Q: The target is a histone deacetylase domain-containing protein from Chloroflexota, possibly just one domain of it.

Target sequence: MGDAGFAQIFDEFLWPLAERYCPQLLLVSAGYDAHWADPLAGIELSITGYAQMARSLKSLADILCEGRLVFTLEGGYNLDVLSLSVLNTFKALLGDGDIIDPLGPAQTPEQPIDDLLEHLKGVHRLL

Starting minibinder: MNYVRFVIETLDGRELAVELDKDGTIRIFDEDDNLLSESDDPAEELAKIFKKFGVLKILIIRLR

Computed backbone of the complex, before any changes:
């Protein structure tokens, strides 16, 4: 699962659930240690994927909780991925559309996640 | 928003503050708000700081 799978989870699960819950603050436990060059638990994200998630979380916080958003980051020691992903998170929070990803996308096609999403939607009673 | 600010907890237990302005200037402060560095190349500067001090945790707070 990688960039497309996480985008699908955000659009079909996270946003509807957040809109129903109406949070006053978003707390994000962010891990930049599942990059496709050193994958973790079958996750192959790109630096671009991390940046896209940061943009989505900023937009969600702006809409639901007056922009109140906290990232706490810990994890792997791929310092190139970490520094660039933190910078891109900064850019997202400043409204800068230009992300930096010199490593590019994952080389392996993603597996469909429709069964996972159906299960999550069932558990949380989403359409 | 003209800048963002975040806090780094280093491996040796210090807290550094980092600010990035819209113009691309990055500034690094120690726990006493002393300026440690200033650069117009934030990607390079972040990589240097992460390598020099080590990173245990990063906290980014946006309350506006």
């Amino acid at each position: 699962m990688g960039d497309a799978g996480f985008a699908q989870i955000f659009d079909e699960f996270l946003w509807p659930l957040a809109e129903r819950y109406c949070p006053q603050l978003l707390l994000v436990s962010a891990g930049y240690d599942a990059h496709w060059a050193d994958p973790l638990a079958g996750i192959e994200l790109s630096i671009t994927g991390y940046a896209q998630m940061a943009r989505s979380l900023k937009s969600l916080a702006d809409i639901l909780c007056e922009g109140r958003l906290v990232f706490t980051l810990e994890g792997g020691y791929n310092l190139d991925v970490l520094s660039l992903s933190v910078l891109n998170t900064f850019k997202a929070l400043l409204g800068d559309g230009d992300i930096i990803d010199p490593l590019g996308p994952a080389q392996t096609p993603e597996q469909p996640i429709d069964d996972l999403l159906e299960h999550l939607k069932g558990v949380h009673r989403l359409l | 928003m003209n800048y963002v600010r975040f806090v780094i907890e280093t491996l040796d237990g210090r807290e550094l503050a980092v600010e990035l302005d819209k113009d691309g200037t990055i500034r690094i402060f120690d726990e006493d708000d002393n300026l440690l560095s200033e650069s117009d190349d934030p990607a390079e500067e972040l990589a240097k700081i992460f390598k020099k001090f080590g990173v245990l945790k990063i906290l980014i707070i946006r309350l506006r």

A: The complexes are computer models, so every structure and binding outcome here is a prediction, not a measurement.

Q: Binder I58, in strand 5, lies against target L73 and forms a backbone hydrogen bond with it. What does I58->Y do to target engagement?

A: Probably nothing. Y58 only grazes target T72 and L73, and the backbone bond is gone. New contacts from binder M1 to target L94 and binder K51 to target L79 may compensate. The starting design remains the running best.

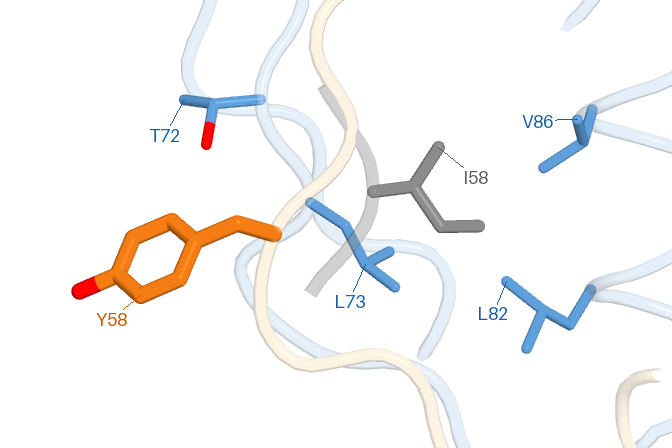
I58->Y near target T72, L73, L82 and V86, with the old side chain gray, the new one orange and target residues blue. Here and below, any dashes link polar atoms that lie close in one sampled model; the discussion ignores those that don't recur across predictions.

Q: Binder R62, also in strand 5, makes a salt bridge with target D62, hydrogen-bonds to the backbones of G67 and L69, and touches L93 and the like-charged K58. Does R62->A compromise binding?

A: No, it is predicted to match the running best, which stays. Alanine keeps the L69 bond and L93 contact. Relief from repulsion by target K58 may offset the lost polar bonds.

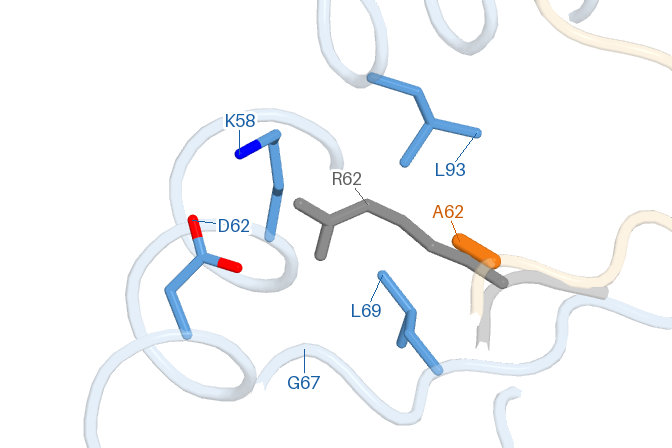
R62->A near target K58, D62, G67, L69 and L93.

Q: Binder D21, in strand 2, brushes target L94, while F50, in helix 1, rests on target L82, S83 and V86. Which way do D21->V and F50->M together shift affinity?

A: Neither way; predicted affinity holds, and neither is kept. V21 stays peripheral, and M50 covers the same residues as phenylalanine, suggesting that a flexible hydrophobic side chain also fits there.

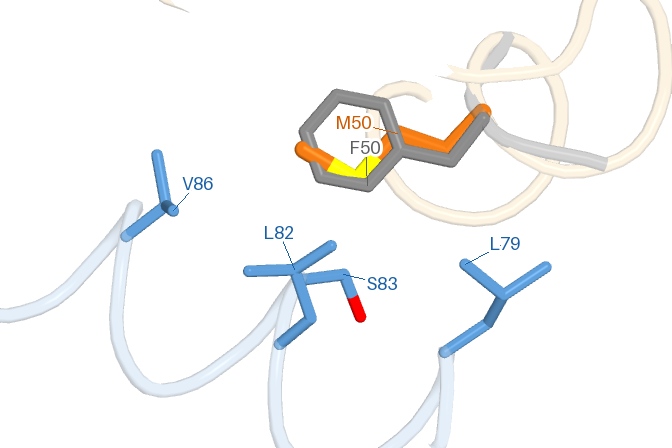
F50->M near target L79, L82, S83 and V86.

Q: Does I58->L raise, lower or preserve binding at the binder's contact with target L73?

A: It preserves predicted binding and is not adopted. Leucine keeps the backbone bond and also reaches target V86, while binder I60 loses L73, plausibly an even trade.

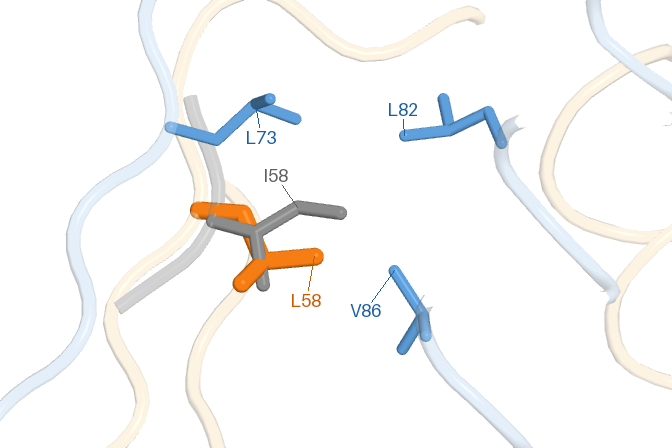
I58->L near target L73, L82 and V86.

Q: The binder's first residue, M1, skims target L93 and L94, and L56, in strand 5, skims target L73 and E74. Are M1->L and L56->T favourable together?

A: They are neutral in the prediction and are set aside. L1 has no lasting contact, and T56 only brushes target L73, E74 and G75. Probably neither original side chain contributes much.

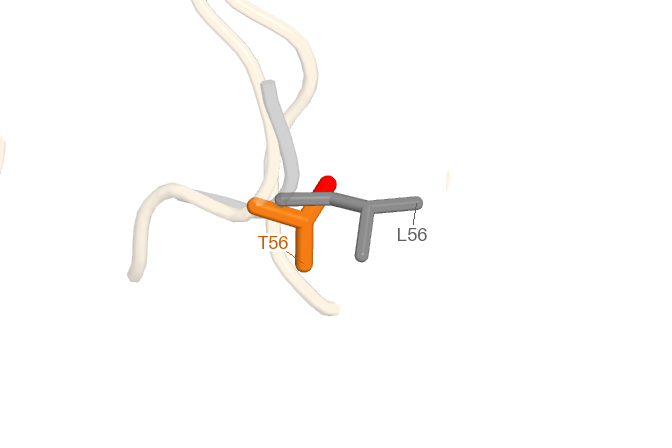
L56->T, with no target residue close enough to be drawn.

Q: What does M1->I alone, beside target L93 and L94, do to engagement?

A: Probably nothing, so the running best stands. I1 just grazes target L94, and this end of the binder seems too loosely engaged to matter.

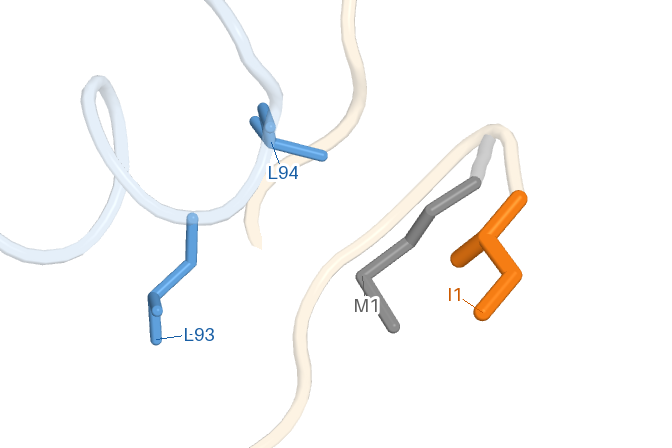
M1->I near target L93 and L94.

Q: Binder R62 bridges to target D62, and its strand neighbour L63 lightly touches target R68. Do R62->V and L63->V compromise binding?

A: No, the variant is predicted to match the running best, which stays. V62 keeps the backbone bond to target L69 and nestles against L69 and L93, while V63 grazes G67. Hydrophobic contact and reduced repulsion may balance the missing salt bridge.

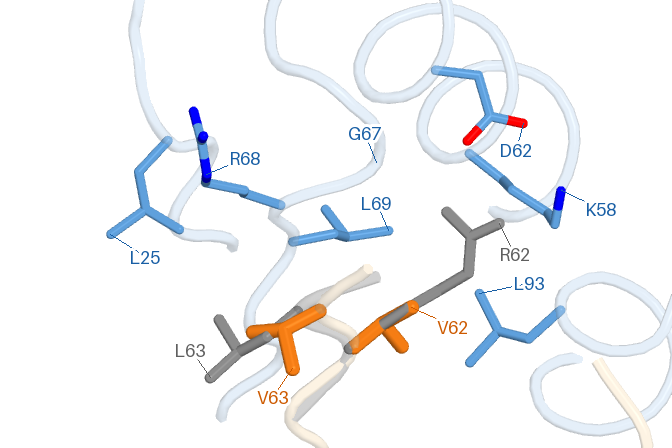
R62->V and L63->V near target K58, D62, G67, R68, L69 and L93.

Q: Binder A47, in helix 1, hardly reaches target S83, and K57, in strand 5, skims target T72, L73 and E74. Which way do A47->L and K57->H shift affinity?

A: Upward; affinity likely rises, and this variant becomes the running best. L47 reaches target L79 and D80, and H57 settles against E74, though binder F50 loses target V86. Both changes seem to turn glancing contacts into firm ones, but their contributions cannot be separated.

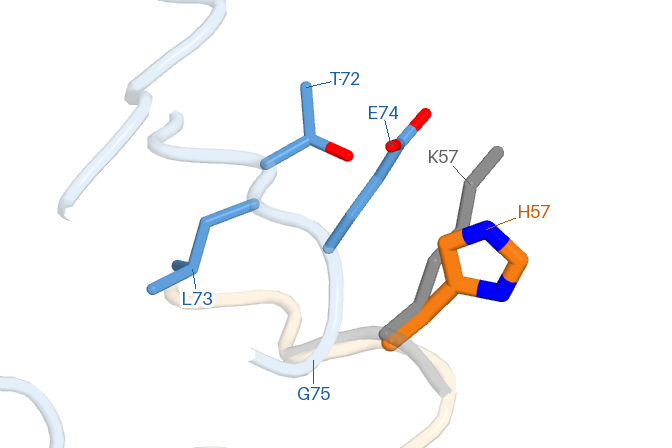
K57->H near target T72, L73, E74 and G75.

Q: Binder L56 now forms a backbone hydrogen bond with target G75. Does L56->K raise, lower or preserve binding?

A: It raises predicted binding and is carried forward. K56 keeps that same bond. Elsewhere, binder L20 gains target K91 and binder I58 gains V86, while binder I60 loses side-chain contact with F71. Lysine may suit an exposed site near the acidic target E74, but no salt bridge appears, and its own contacts don't explain the gain.

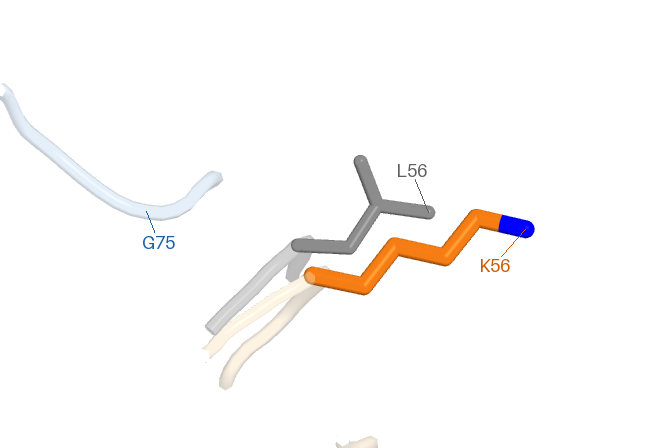
L56->K near target G75.

Q: Binder L20, in strand 2, sits against F90, K91 and L94 on a target helix. Is L20->F favourable?

A: No, it is predicted to be unfavourable, so leucine stays. F20 keeps target F90 and L94 but trades K91 for L87, and binder R62 loses a hydrogen bond to the target's L93 backbone. The larger ring may shift how the binder sits.

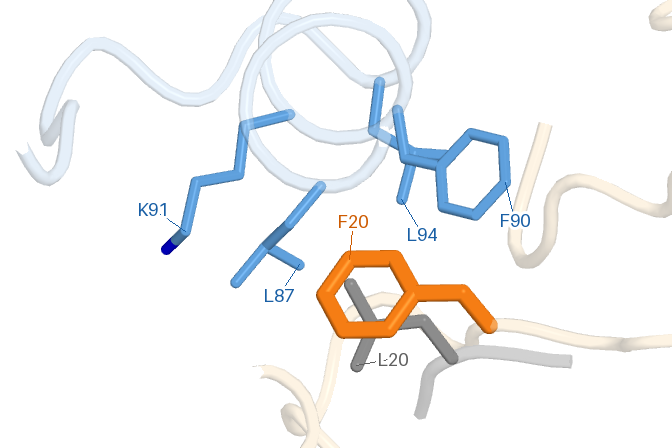
L20->F near target L87, F90, K91 and L94.

Q: In the running best, binder R62 has that L93 bond alongside its bonds to target D62, G67 and L69. What does R62->V alone do to engagement?

A: It probably weakens it greatly, and arginine stays. Valine retains the L69 backbone bond and touches L69 and L93, but cannot make the side-chain bonds. Binder L20, I58 and I60 also lose target K91, V86 and T89, respectively. Since the starting design tolerates losing arginine, its value seems to depend on the surrounding interface.

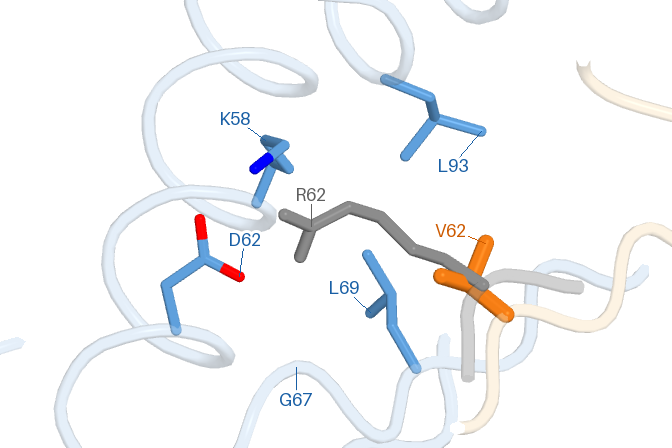
R62->V near target K58, D62, G67, L69 and L93.

Q: Binder L47 contacts target L79 and D80, and binder H57 contacts E74. Do L47->M and H57->Y compromise binding?

A: Yes, severely in the prediction, and both are dropped. M47 keeps the same partners, but Y57 only grazes target L73 and E74. Binder L20 loses target K91, I60 loses T89, and R62 loses its L93 bond. Tyrosine may fit poorly, though methionine could share the blame.

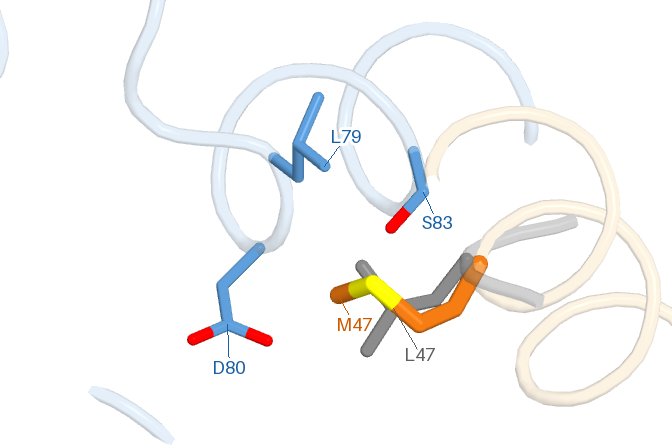
L47->M near target L79, D80 and S83.

Q: In strand 5, binder L59 lies on target T72, while I60 pairs with the backbone of target F71 and touches T89 and F90. Which way do L59->R and I60->Y shift affinity?

A: Neither way; affinity is likely unchanged, and the running best stands. R59 only brushes target F71 and T72. Y60 keeps the backbone bond and lies among F71, F90 and L93. That aromatic packing may offset losses such as binder H57's contact with target E74.

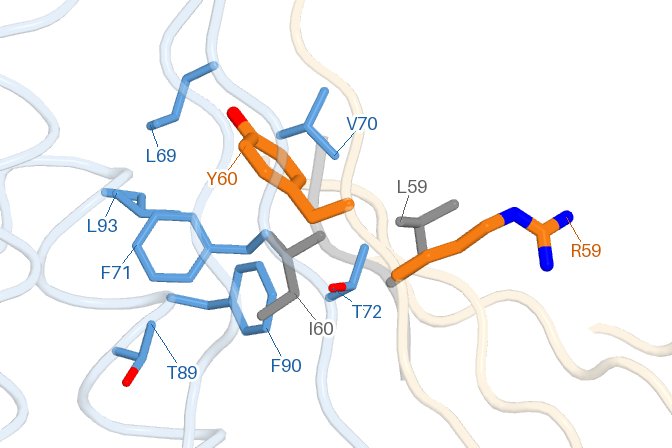
L59->R and I60->Y near target V70, F71, T72, T89, F90 and L93.

Q: Take binder I60, by target T89 and F90, with R62, bridged to target D62. Do I60->Y and R62->V raise, lower or preserve binding?

A: They lower predicted binding and are not kept. Y60 again meets target F71, F90 and L93, but V62 has only its backbone bond to L69. Losing arginine is the likelier cause, since that change alone harms this running best.

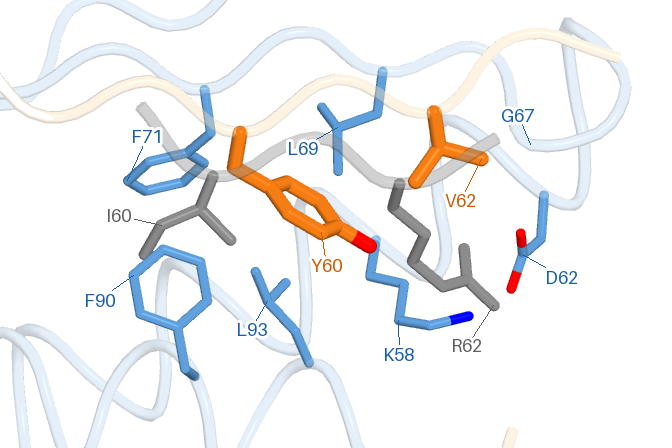
I60->Y and R62->V near target K58, D62, G67, L69, F71, F90 and L93.

Q: Binder I58 now touches both target L73 and V86. Is I58->L favourable here?

A: No, it is predicted to be unfavourable, so isoleucine stays. Leucine keeps both partners and the backbone bond, yet binder L20 loses target K91, I60 loses T89, and R62 loses its L93 bond. The change is neutral in the starting design, so this interface may be more sensitive to side-chain shape.

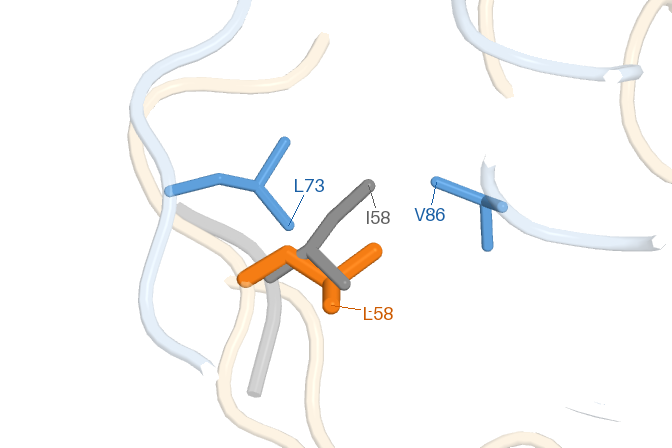
I58->L near target L73 and V86.

Q: R64, at the binder's C-terminus, only brushes E66 and R68 in a target loop. What does R64->N do to engagement?

A: It probably strengthens it, and the change is kept. N64 hydrogen-bonds to target E66 and rests against R68. A short, neutral amide plausibly suits this mixed-charge loop, bonding to the acid without repelling the arginine.

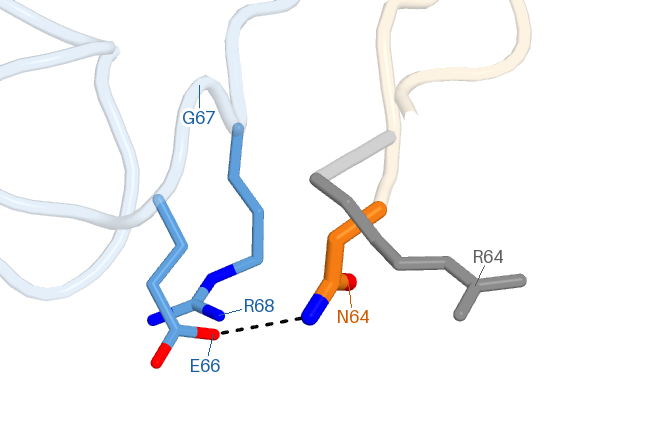
R64->N near target E66, G67 and R68.

Q: Which design is best overall?

A: The one combining A47->L, L56->K, K57->H and R64->N. It is predicted to bind far better than the start, with a confidently modelled interface.

Final sequence: MNYVRFVIETLDGRELAVELDKDGTIRIFDEDDNLLSESDDPAEELLKIFKKFGVKHILIIRLN

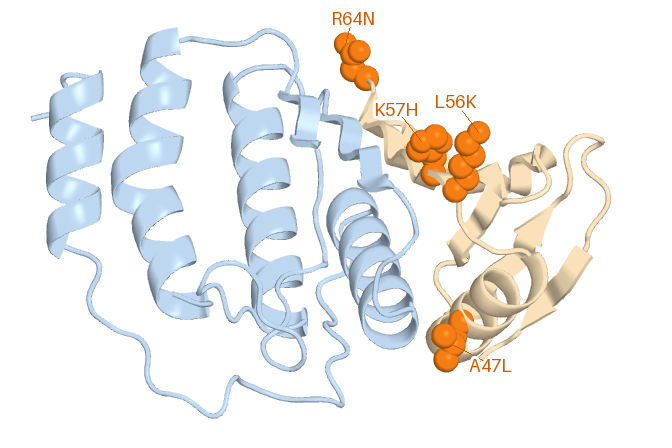
The final complex, with the target pale blue, the binder pale orange and side chains that differ from the start as orange spheres.

Q: What does this target want from a binder?

A: The predictions favour a strand that pairs with the target's backbone, with binder positions 56, 58, 60 and 62 bonding to target G75, L73, F71 and L69. Beside it, hydrophobic binder residues V4, F6, L20, P42, L46, L47 and F50 cover the target's helical face from L79 to L94.

Along the binder strand, they favour lysine over leucine at 56, histidine at 57 in combination with L47, isoleucine at 58 and a hydrophobic side chain at 60. Arginine at 62 reaches target D62 and nearby backbone, and a small polar residue at 64 suits target E66 and R68.

In the improved interface, they argue against phenylalanine at 20, leucine at 58, valine at 62, and methionine at 47 paired with tyrosine at 57. A change tolerated in an early design can be costly once the contacts around it shift.